The target is an ArsR family transcriptional regulator. Its binding site spans a helical surface, the neighboring strands and their connecting loops.

Target sequence: MSYADELRKHARIAILRFLEDAPKYTSNVSMLATQLPRVGIAFTRDQVTTEAHWLAEQGLVEVEDHAGFLVVVATTRGVEIAQGIARHPDIQRPRPGA

The starting design, a 92-residue minibinder: DRERLARALRRLARAIDEAGLPEPFVRLLGDWVQRILKFVRDVRRDARDDPDNSGEGERRKRRKVRKAYRDAKDHTEELIGYVHRAAAQMRQ

Folding the sequences together gives this model.
């Protein structure tokens, strides 16, 4: 287990929490990349894209490609993880109140 | 800066008008513009409400606000590119 793995787990929960707070649980890769530094995560757009696709493979988000503009929508399960109601071993548990 | 963001937003509005995109797509773009504007407002509010009025504190707040405007401008320009690509796809 590496520091990089822990940082990815942190980024994953941060992404889900941003989506949970967003209208219709919807954001995009560019906006997420702009927001992540505010919680101490300096990921590039490519890194955010990678994590969004990983979350999609887990059934936690859907990624919609609109002519290269990547829209990310949390699923019900993704929202539950953001809220601390559900758990995923490769995603950090949400703070605080989790 | 604010002026550069304003110019980018006007360019986006013009691109949307010229593209003739379907109403649901235009509504989606409007939602993203509102979120860009909210992002800048939130950063400005945080800076206003930060009690650190030292010289270094004020410089740090100004840097954060300038960065927010730059980020918002860049994101708006990305939306312009998105409009052009979507319009091109509709023409095929």
């Amino acid at each position: 287990m590496s520091y990089a793995d822990e940082l990815r787990k942190h980024a994953r929960i941060a992404i889900l929490r941003f989506l949970e707070d967003a209208p219709k649980y919807t954001s995009n890769v560019s906006m997420l990349a702009t927001q992540l530094p505010r919680v101490g995560i300096a990921f590039t757009r490519d890194q955010v894209t990678t994590e969004a696709h990983w979350l999609a493979e887990q059934g936690l988000v859907e990624v919609e490609d609109h002519a290269g503009f990547l829209v990310v929508v949390a699923t019900t399960r993704g929202v539950e993880i953001a809220q601390g109601i559900a758990r995923h071993p490769d995603i950090q548990r949400p703070r605080p109140g989790a | 800066d604010r002026e550069r963001l304003a110019r980018a937003l006007r360019r986006l509005a013009r691109a949307i008008d010229e593209a003739g995109l379907p109403e649901p797509f235009v509504r989606l773009l409007g939602d993203w513009v509102q979120r860009i504007l909210k992002f800048v407002r939130d950063v400005r509010r945080d800076a206003r409400d930060d009690p650190d009025n030292s010289g270094e504190g004020e410089r740090r707040k100004r840097r954060k606000v300038r960065k927010a405007y730059r980020d918002a401008k860049d994101h708006t320009e990305e939306l312009i590119g998105y409009v052009h690509r979507a319009a091109a796809q509709m023409r095929q």

Every complex here was modeled, so the contacts and binding outcomes are predictions and were not measured. The binder met the target with its second helix (including positions 25 to 46) and its third (including 71 to 85). Each mutant was built on and compared with the best design so far, called the reference.

The first mutant combined D46N and E78L. Binder Asp46 had formed a salt bridge with target Arg38, while Glu78 paired with target Arg45 and hydrogen-bonded to Ser30. The change was expected to reduce affinity. No reliable pose emerged, but removing two acids that faced arginines plausibly cost electrostatic attraction.

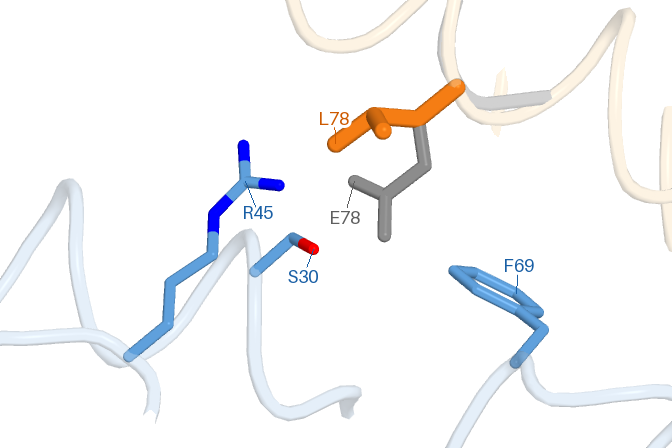
E78L overlaid on the reference pose, with the old side chain gray, the new one orange, and target Ser30, Arg45 and Phe69 blue. Only one of the repeated predictions is pictured each time, with dashes for its possible hydrogen bonds; the discussion ignores those that don't recur across predictions.

Y82N and R85L altered the third helix, where Tyr82 touched target His66, Ala67 and Phe69, and Arg85 hydrogen-bonded to the Ala67 backbone. Predicted affinity fell. The binder could not be placed with confidence, so a looser hold on that loop is only an inference.

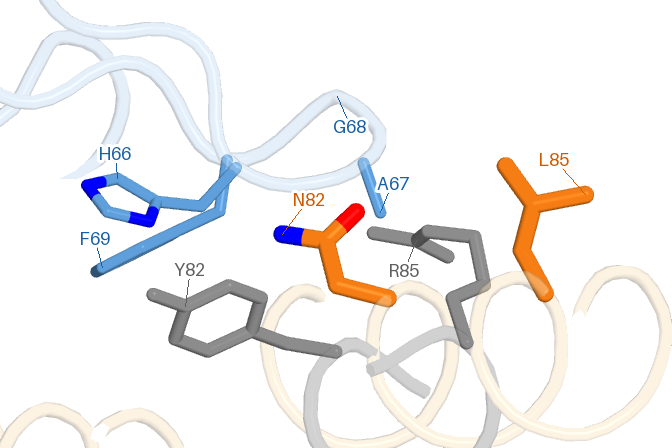
Y82N and R85L beside target His66, Ala67, Gly68 and Phe69.

Next came W32L and H75F. Binder Trp32 lay across target Thr26, Ser27, Asn28, Phe69 and Val71, and His75 rested on target Ser30. This pair was also expected to reduce affinity. With the pose uncertain, neither substitution could be singled out.

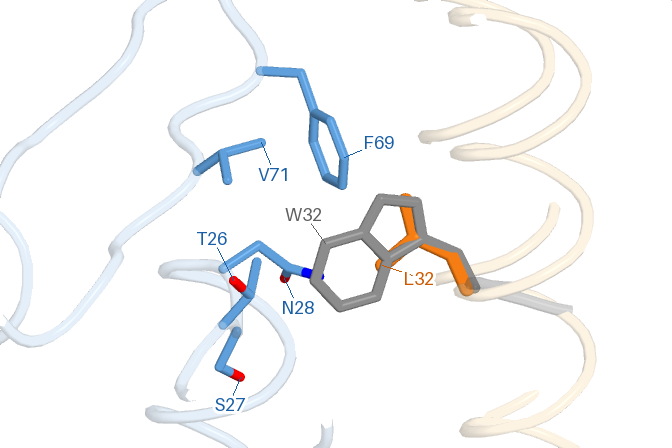
W32L overlaid on the reference pose near target Thr26, Asn28, Phe69 and Val71.

W32Q and R35Q replaced that tryptophan along with binder Arg35, which touched target Pro23 and hydrogen-bonded to Ser27 and the Thr26 backbone. The pair was expected to enhance affinity greatly and became the reference. Gln32 hydrogen-bonded to target Asn28 and touched Phe69, while binder Gln35 lay against target Ser27. Binder Phe25 and Leu28 now reached target His66, and Leu28 also met Val71, suggesting that smaller side chains let the helix settle closer.

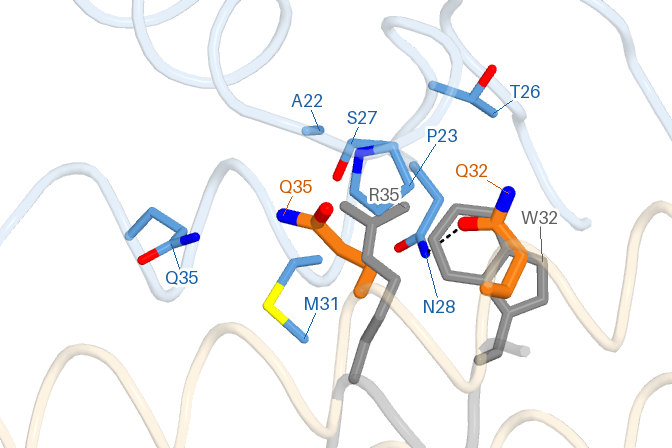
W32Q and R35Q with target Pro23, Thr26, Ser27 and Asn28.

Q32R and Q35V exchanged both glutamines, which contacted target Asn28, Phe69 and Ser27. A large reduction in affinity was predicted, and no dependable pose was found. Valine may have been a poor fit, since it favors helices less and its side chain cannot hydrogen-bond, but it was not tested alone.

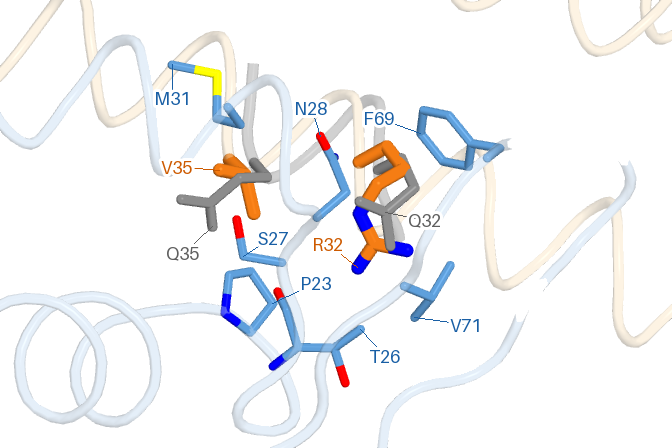
Q32R and Q35V near target Thr26, Ser27, Asn28 and Phe69.

Another mutant paired Q32S, at the glutamine bonded to target Asn28, with Y82M, at a tyrosine now resting on target Gly68 and Phe69. Expected affinity dropped sharply. Met82 contacted target His66 and Phe69, but Ser32 only grazed Asn28 and Phe69, so serine may have been too short.

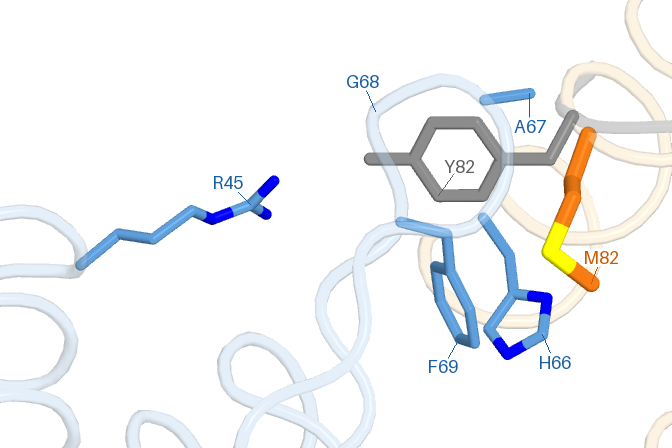
Y82M among target His66, Ala67, Gly68 and Phe69.

Y82V changed only the tyrosine that lay on target Gly68 and Phe69. It was expected to enhance affinity substantially and was carried forward. Val82 kept the Phe69 contact, and binder Glu78 gained one. A compact hydrophobic side chain probably let the third helix fit around that ring more closely.

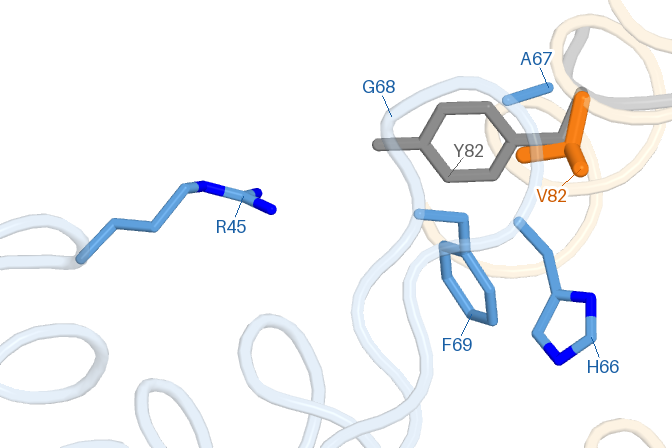
Y82V with target Arg45, His66, Gly68 and Phe69.

F39I and L79W followed. Binder Phe39 covered target Met31, Thr34 and Gln35, and Leu79 touched target Phe69. The prediction was much weaker binding. Ile39 retained only target Gln35, Trp79 reached target Met31 and Phe69, and binder Asp46 lost its salt bridge to Arg38. Moving bulk between the helices may have shifted their seating.

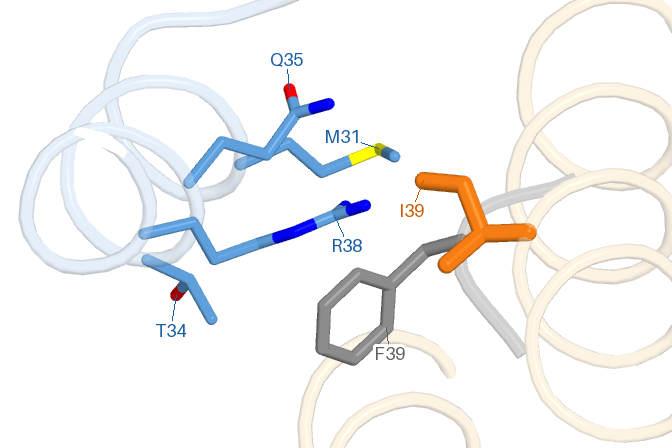
F39I against target Met31, Thr34, Gln35 and Arg38.

L28I and F39L changed the leucine on target His66 and Val71 and that same phenylalanine. Expected affinity was about the same, so the reference stood. Ile28 kept His66, and Leu39 kept target Met31 and Thr34. New contacts from binder Asp31 and Gln32 to target Thr26 may have offset the lost packing.

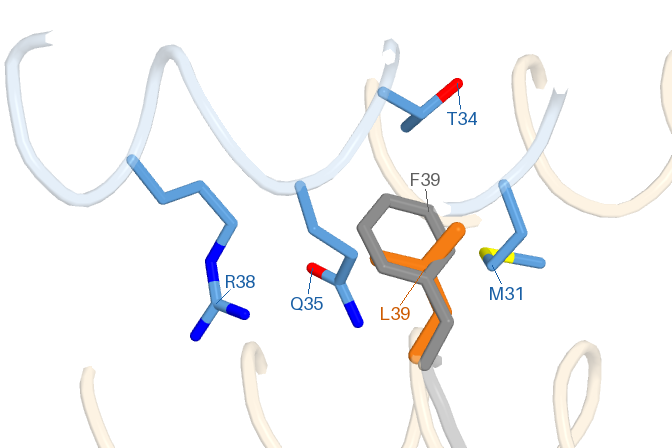
F39L against target Met31, Thr34, Gln35 and Arg38.

D31I and L79K replaced an aspartate paired with target Lys24 and the leucine on target Phe69. Predicted affinity held steady, and neither was kept. Ile31 lay against target Pro23, Lys24 and Thr26, perhaps compensating for the salt bridge, while Lys79 still touched Phe69, presumably through its hydrocarbon stem.

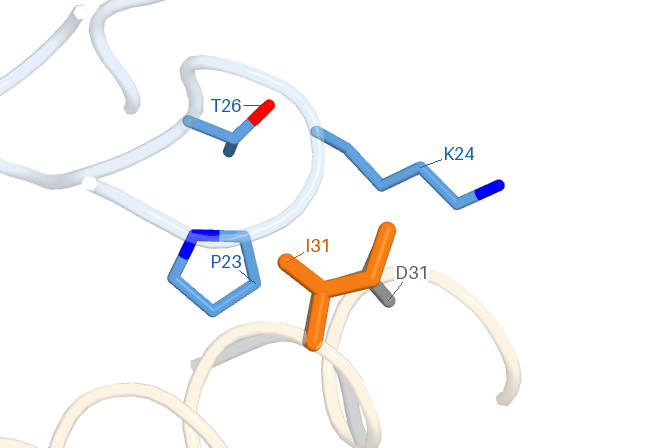
D31I beside target Pro23, Lys24 and Thr26.

Q32W restored tryptophan where glutamine contacted target Asn28 and Phe69. This was expected to reduce affinity greatly. Trp32 touched target His66, Phe69 and Val71, but the Asn28 hydrogen bond disappeared and binder Leu28 lost Val71. The large ring seemed to compete with its neighbor for the same surface.

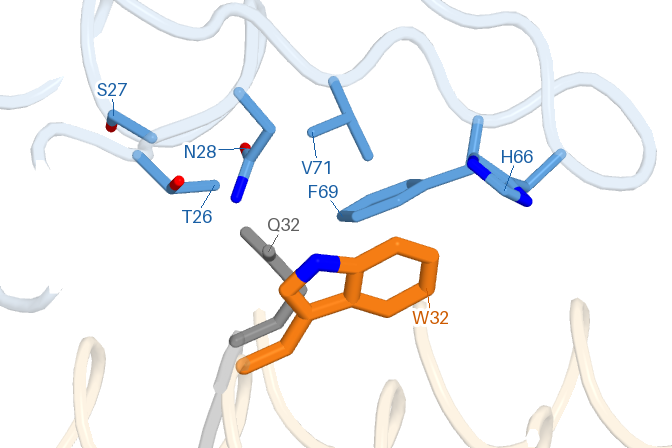
Q32W with target Asn28, His66, Phe69 and Val71.

E78P and L79E altered adjacent binder residues that both touched target Phe69, with Glu78 also bonding to Ser30 and Arg45. Affinity was predicted to fall steeply, and the pose was unresolved. Proline can disrupt a helix, and an acid is a poor partner for an aromatic face, so either could have contributed.

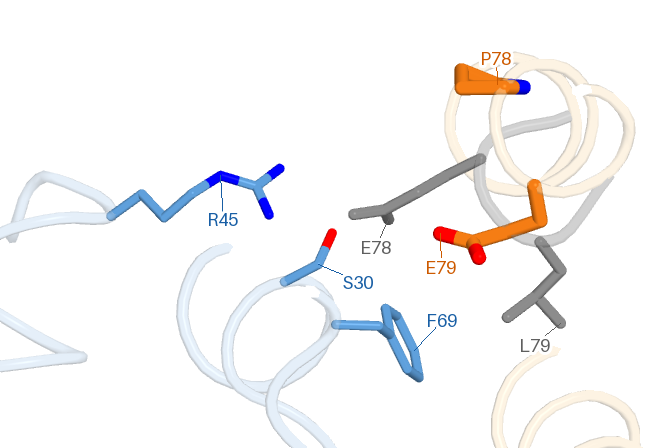
E78P and L79E overlaid on the reference pose near target Ser30, Arg45 and Phe69.

H75Q replaced a histidine that hydrogen-bonded to target Ser30 and Thr34 and touched Met31. It left expected affinity essentially unchanged and was not adopted. Gln75 preserved those contacts and bonded to the Met31 backbone, suggesting that either polar side chain could serve.

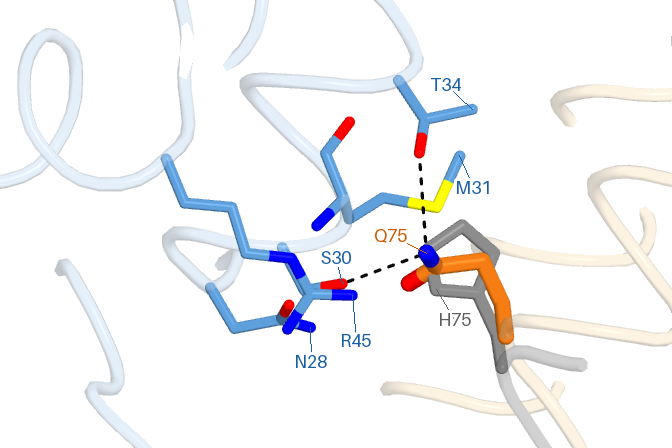
H75Q among target Ser30, Met31 and Thr34.

F25M and R27E involved binder Phe25, on target His66, and Arg27, which had no consistent partner. No real change in affinity was predicted, and the reference remained. Met25 kept the His66 contact, and Glu27 formed a salt bridge with target Lys24. That lysine already paired with binder Asp31, so a second acid may have added little.

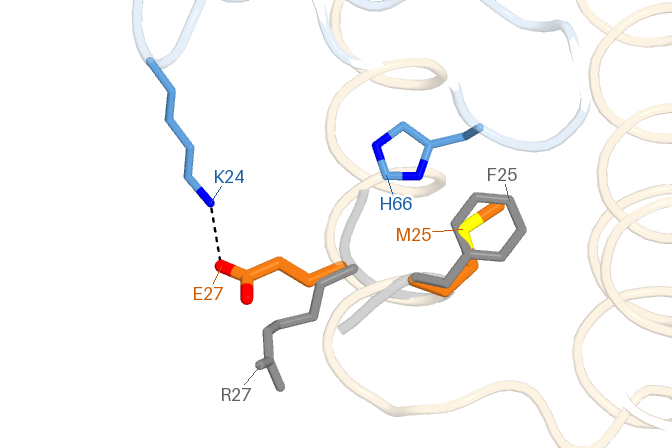
F25M and R27E with target Lys24 and His66.

Q32R and Q35N came next. Binder Gln32 contacted target Asn28 and Phe69, and binder Gln35 now hydrogen-bonded to target Ser27 and the Thr26 backbone. Expected to enhance affinity, this mutant became the reference. Arg32 lay on Phe69, and Asn35 kept only the backbone bond, so the contacts did not explain the gain. The contrast with Q32R plus Q35V hinted that position 35 preferred a polar residue, although the backgrounds differed.

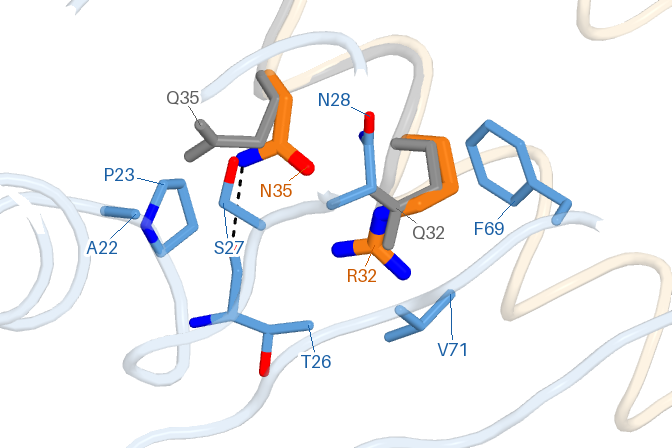
Q32R and Q35N near target Thr26, Ser27, Asn28 and Phe69.

D31I, this time alone, removed the acid paired with target Lys24. It was expected to reduce affinity markedly. Ile31 touched only target Thr26, and binder Phe25, Glu78 and Arg85 lost packing contacts. In the earlier background, with L79K, isoleucine had also reached target Pro23 and Lys24, which may be why losing the charge was tolerated there.

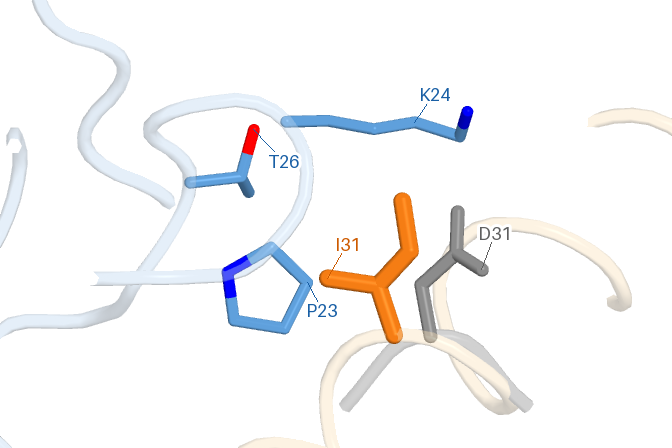
D31I with target Pro23, Lys24 and Thr26.

D71N and V82T changed binder residues resting on target Thr34 and Phe69, respectively. A large loss of affinity was predicted, with no trustworthy pose. Both substitutions roughly preserve shape, so the lost charge or the new hydroxyl beside Phe69 may have mattered.

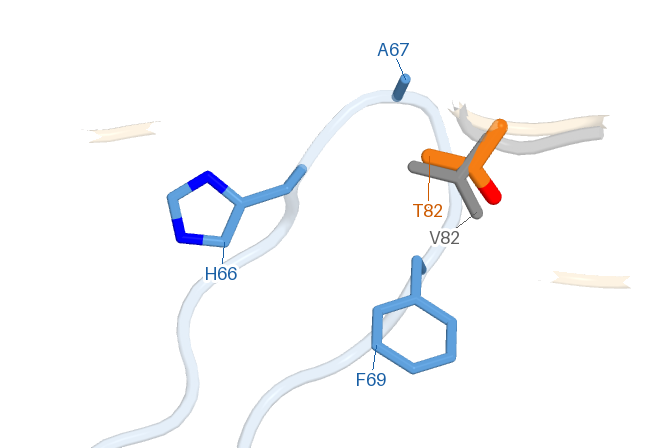
V82T overlaid on the reference pose near target His66, Ala67 and Phe69.

R27E and R32Q replaced two binder arginines, the first without a steady contact and the second on target Phe69. Expected affinity hardly moved, and the reference was retained. Glu27 paired with target Lys24, and Gln32 hydrogen-bonded to target Asn28 and the Thr26 backbone. Such bonds may barely repay the cost of shedding water.

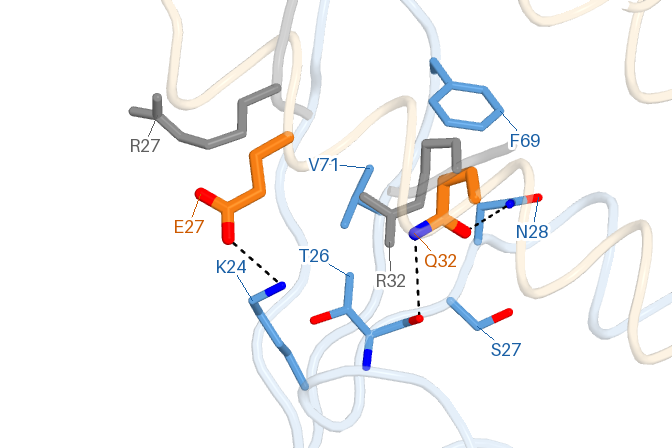
R27E and R32Q with target Lys24, Thr26, Asn28 and Phe69.

R32Q alone exchanged the arginine on target Phe69. Predicted affinity was again comparable, leaving the reference in place. Gln32 touched target Ser27 and Phe69 and bonded to Asn28. Since arginine and glutamine appeared interchangeable here, the earlier gain probably came from Q35N.

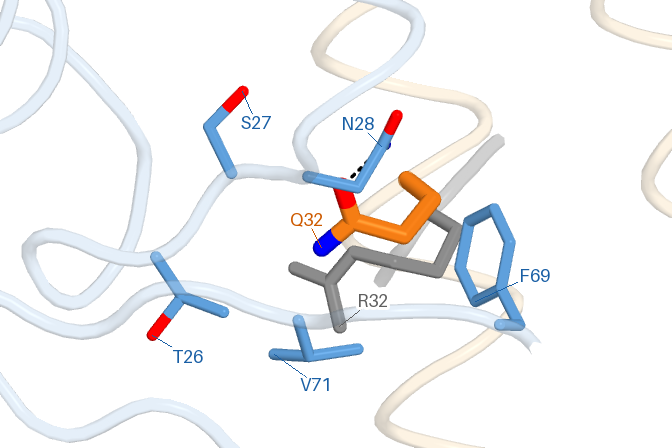
R32Q beside target Ser27, Asn28 and Phe69.

The best design overall carried W32R, R35N and Y82V relative to the start, together expected to enhance affinity greatly.

Its sequence: DRERLARALRRLARAIDEAGLPEPFVRLLGDRVQNILKFVRDVRRDARDDPDNSGEGERRKRRKVRKAYRDAKDHTEELIGVVHRAAAQMRQ

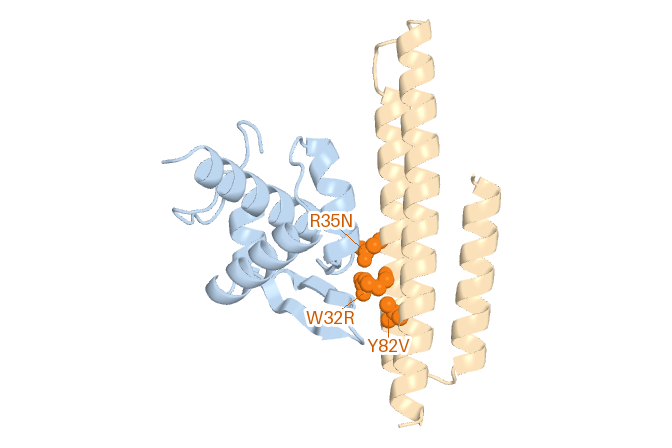
The final complex, with the target pale blue, the binder pale orange and the side chains that differ from the start as orange spheres.

For this target, the predictions favored surrounding its Phe69 without crowding it: arginine or glutamine at binder position 32, leucine at 79 and a compact valine at 82. They also favored asparagine at 35 for the target's Thr26 backbone, and histidine or glutamine at 75 for its Ser30 and Thr34. Hydrophobic residues at binder positions 25 and 28 covered target His66, while phenylalanine or leucine at 39 covered target Met31. Acids at binder positions 31, 46 and 78 matched target Lys24, Arg38 and Arg45.

The clearest predicted liabilities were tryptophan at 32, tyrosine at 82 and losing the acid at 31 without compensating packing. Serine at 32, valine at 35, isoleucine at 39, polar residues at 82, proline at 78 and removal of the acids at 46 and 78 also looked unfavorable, though that evidence came only from paired substitutions.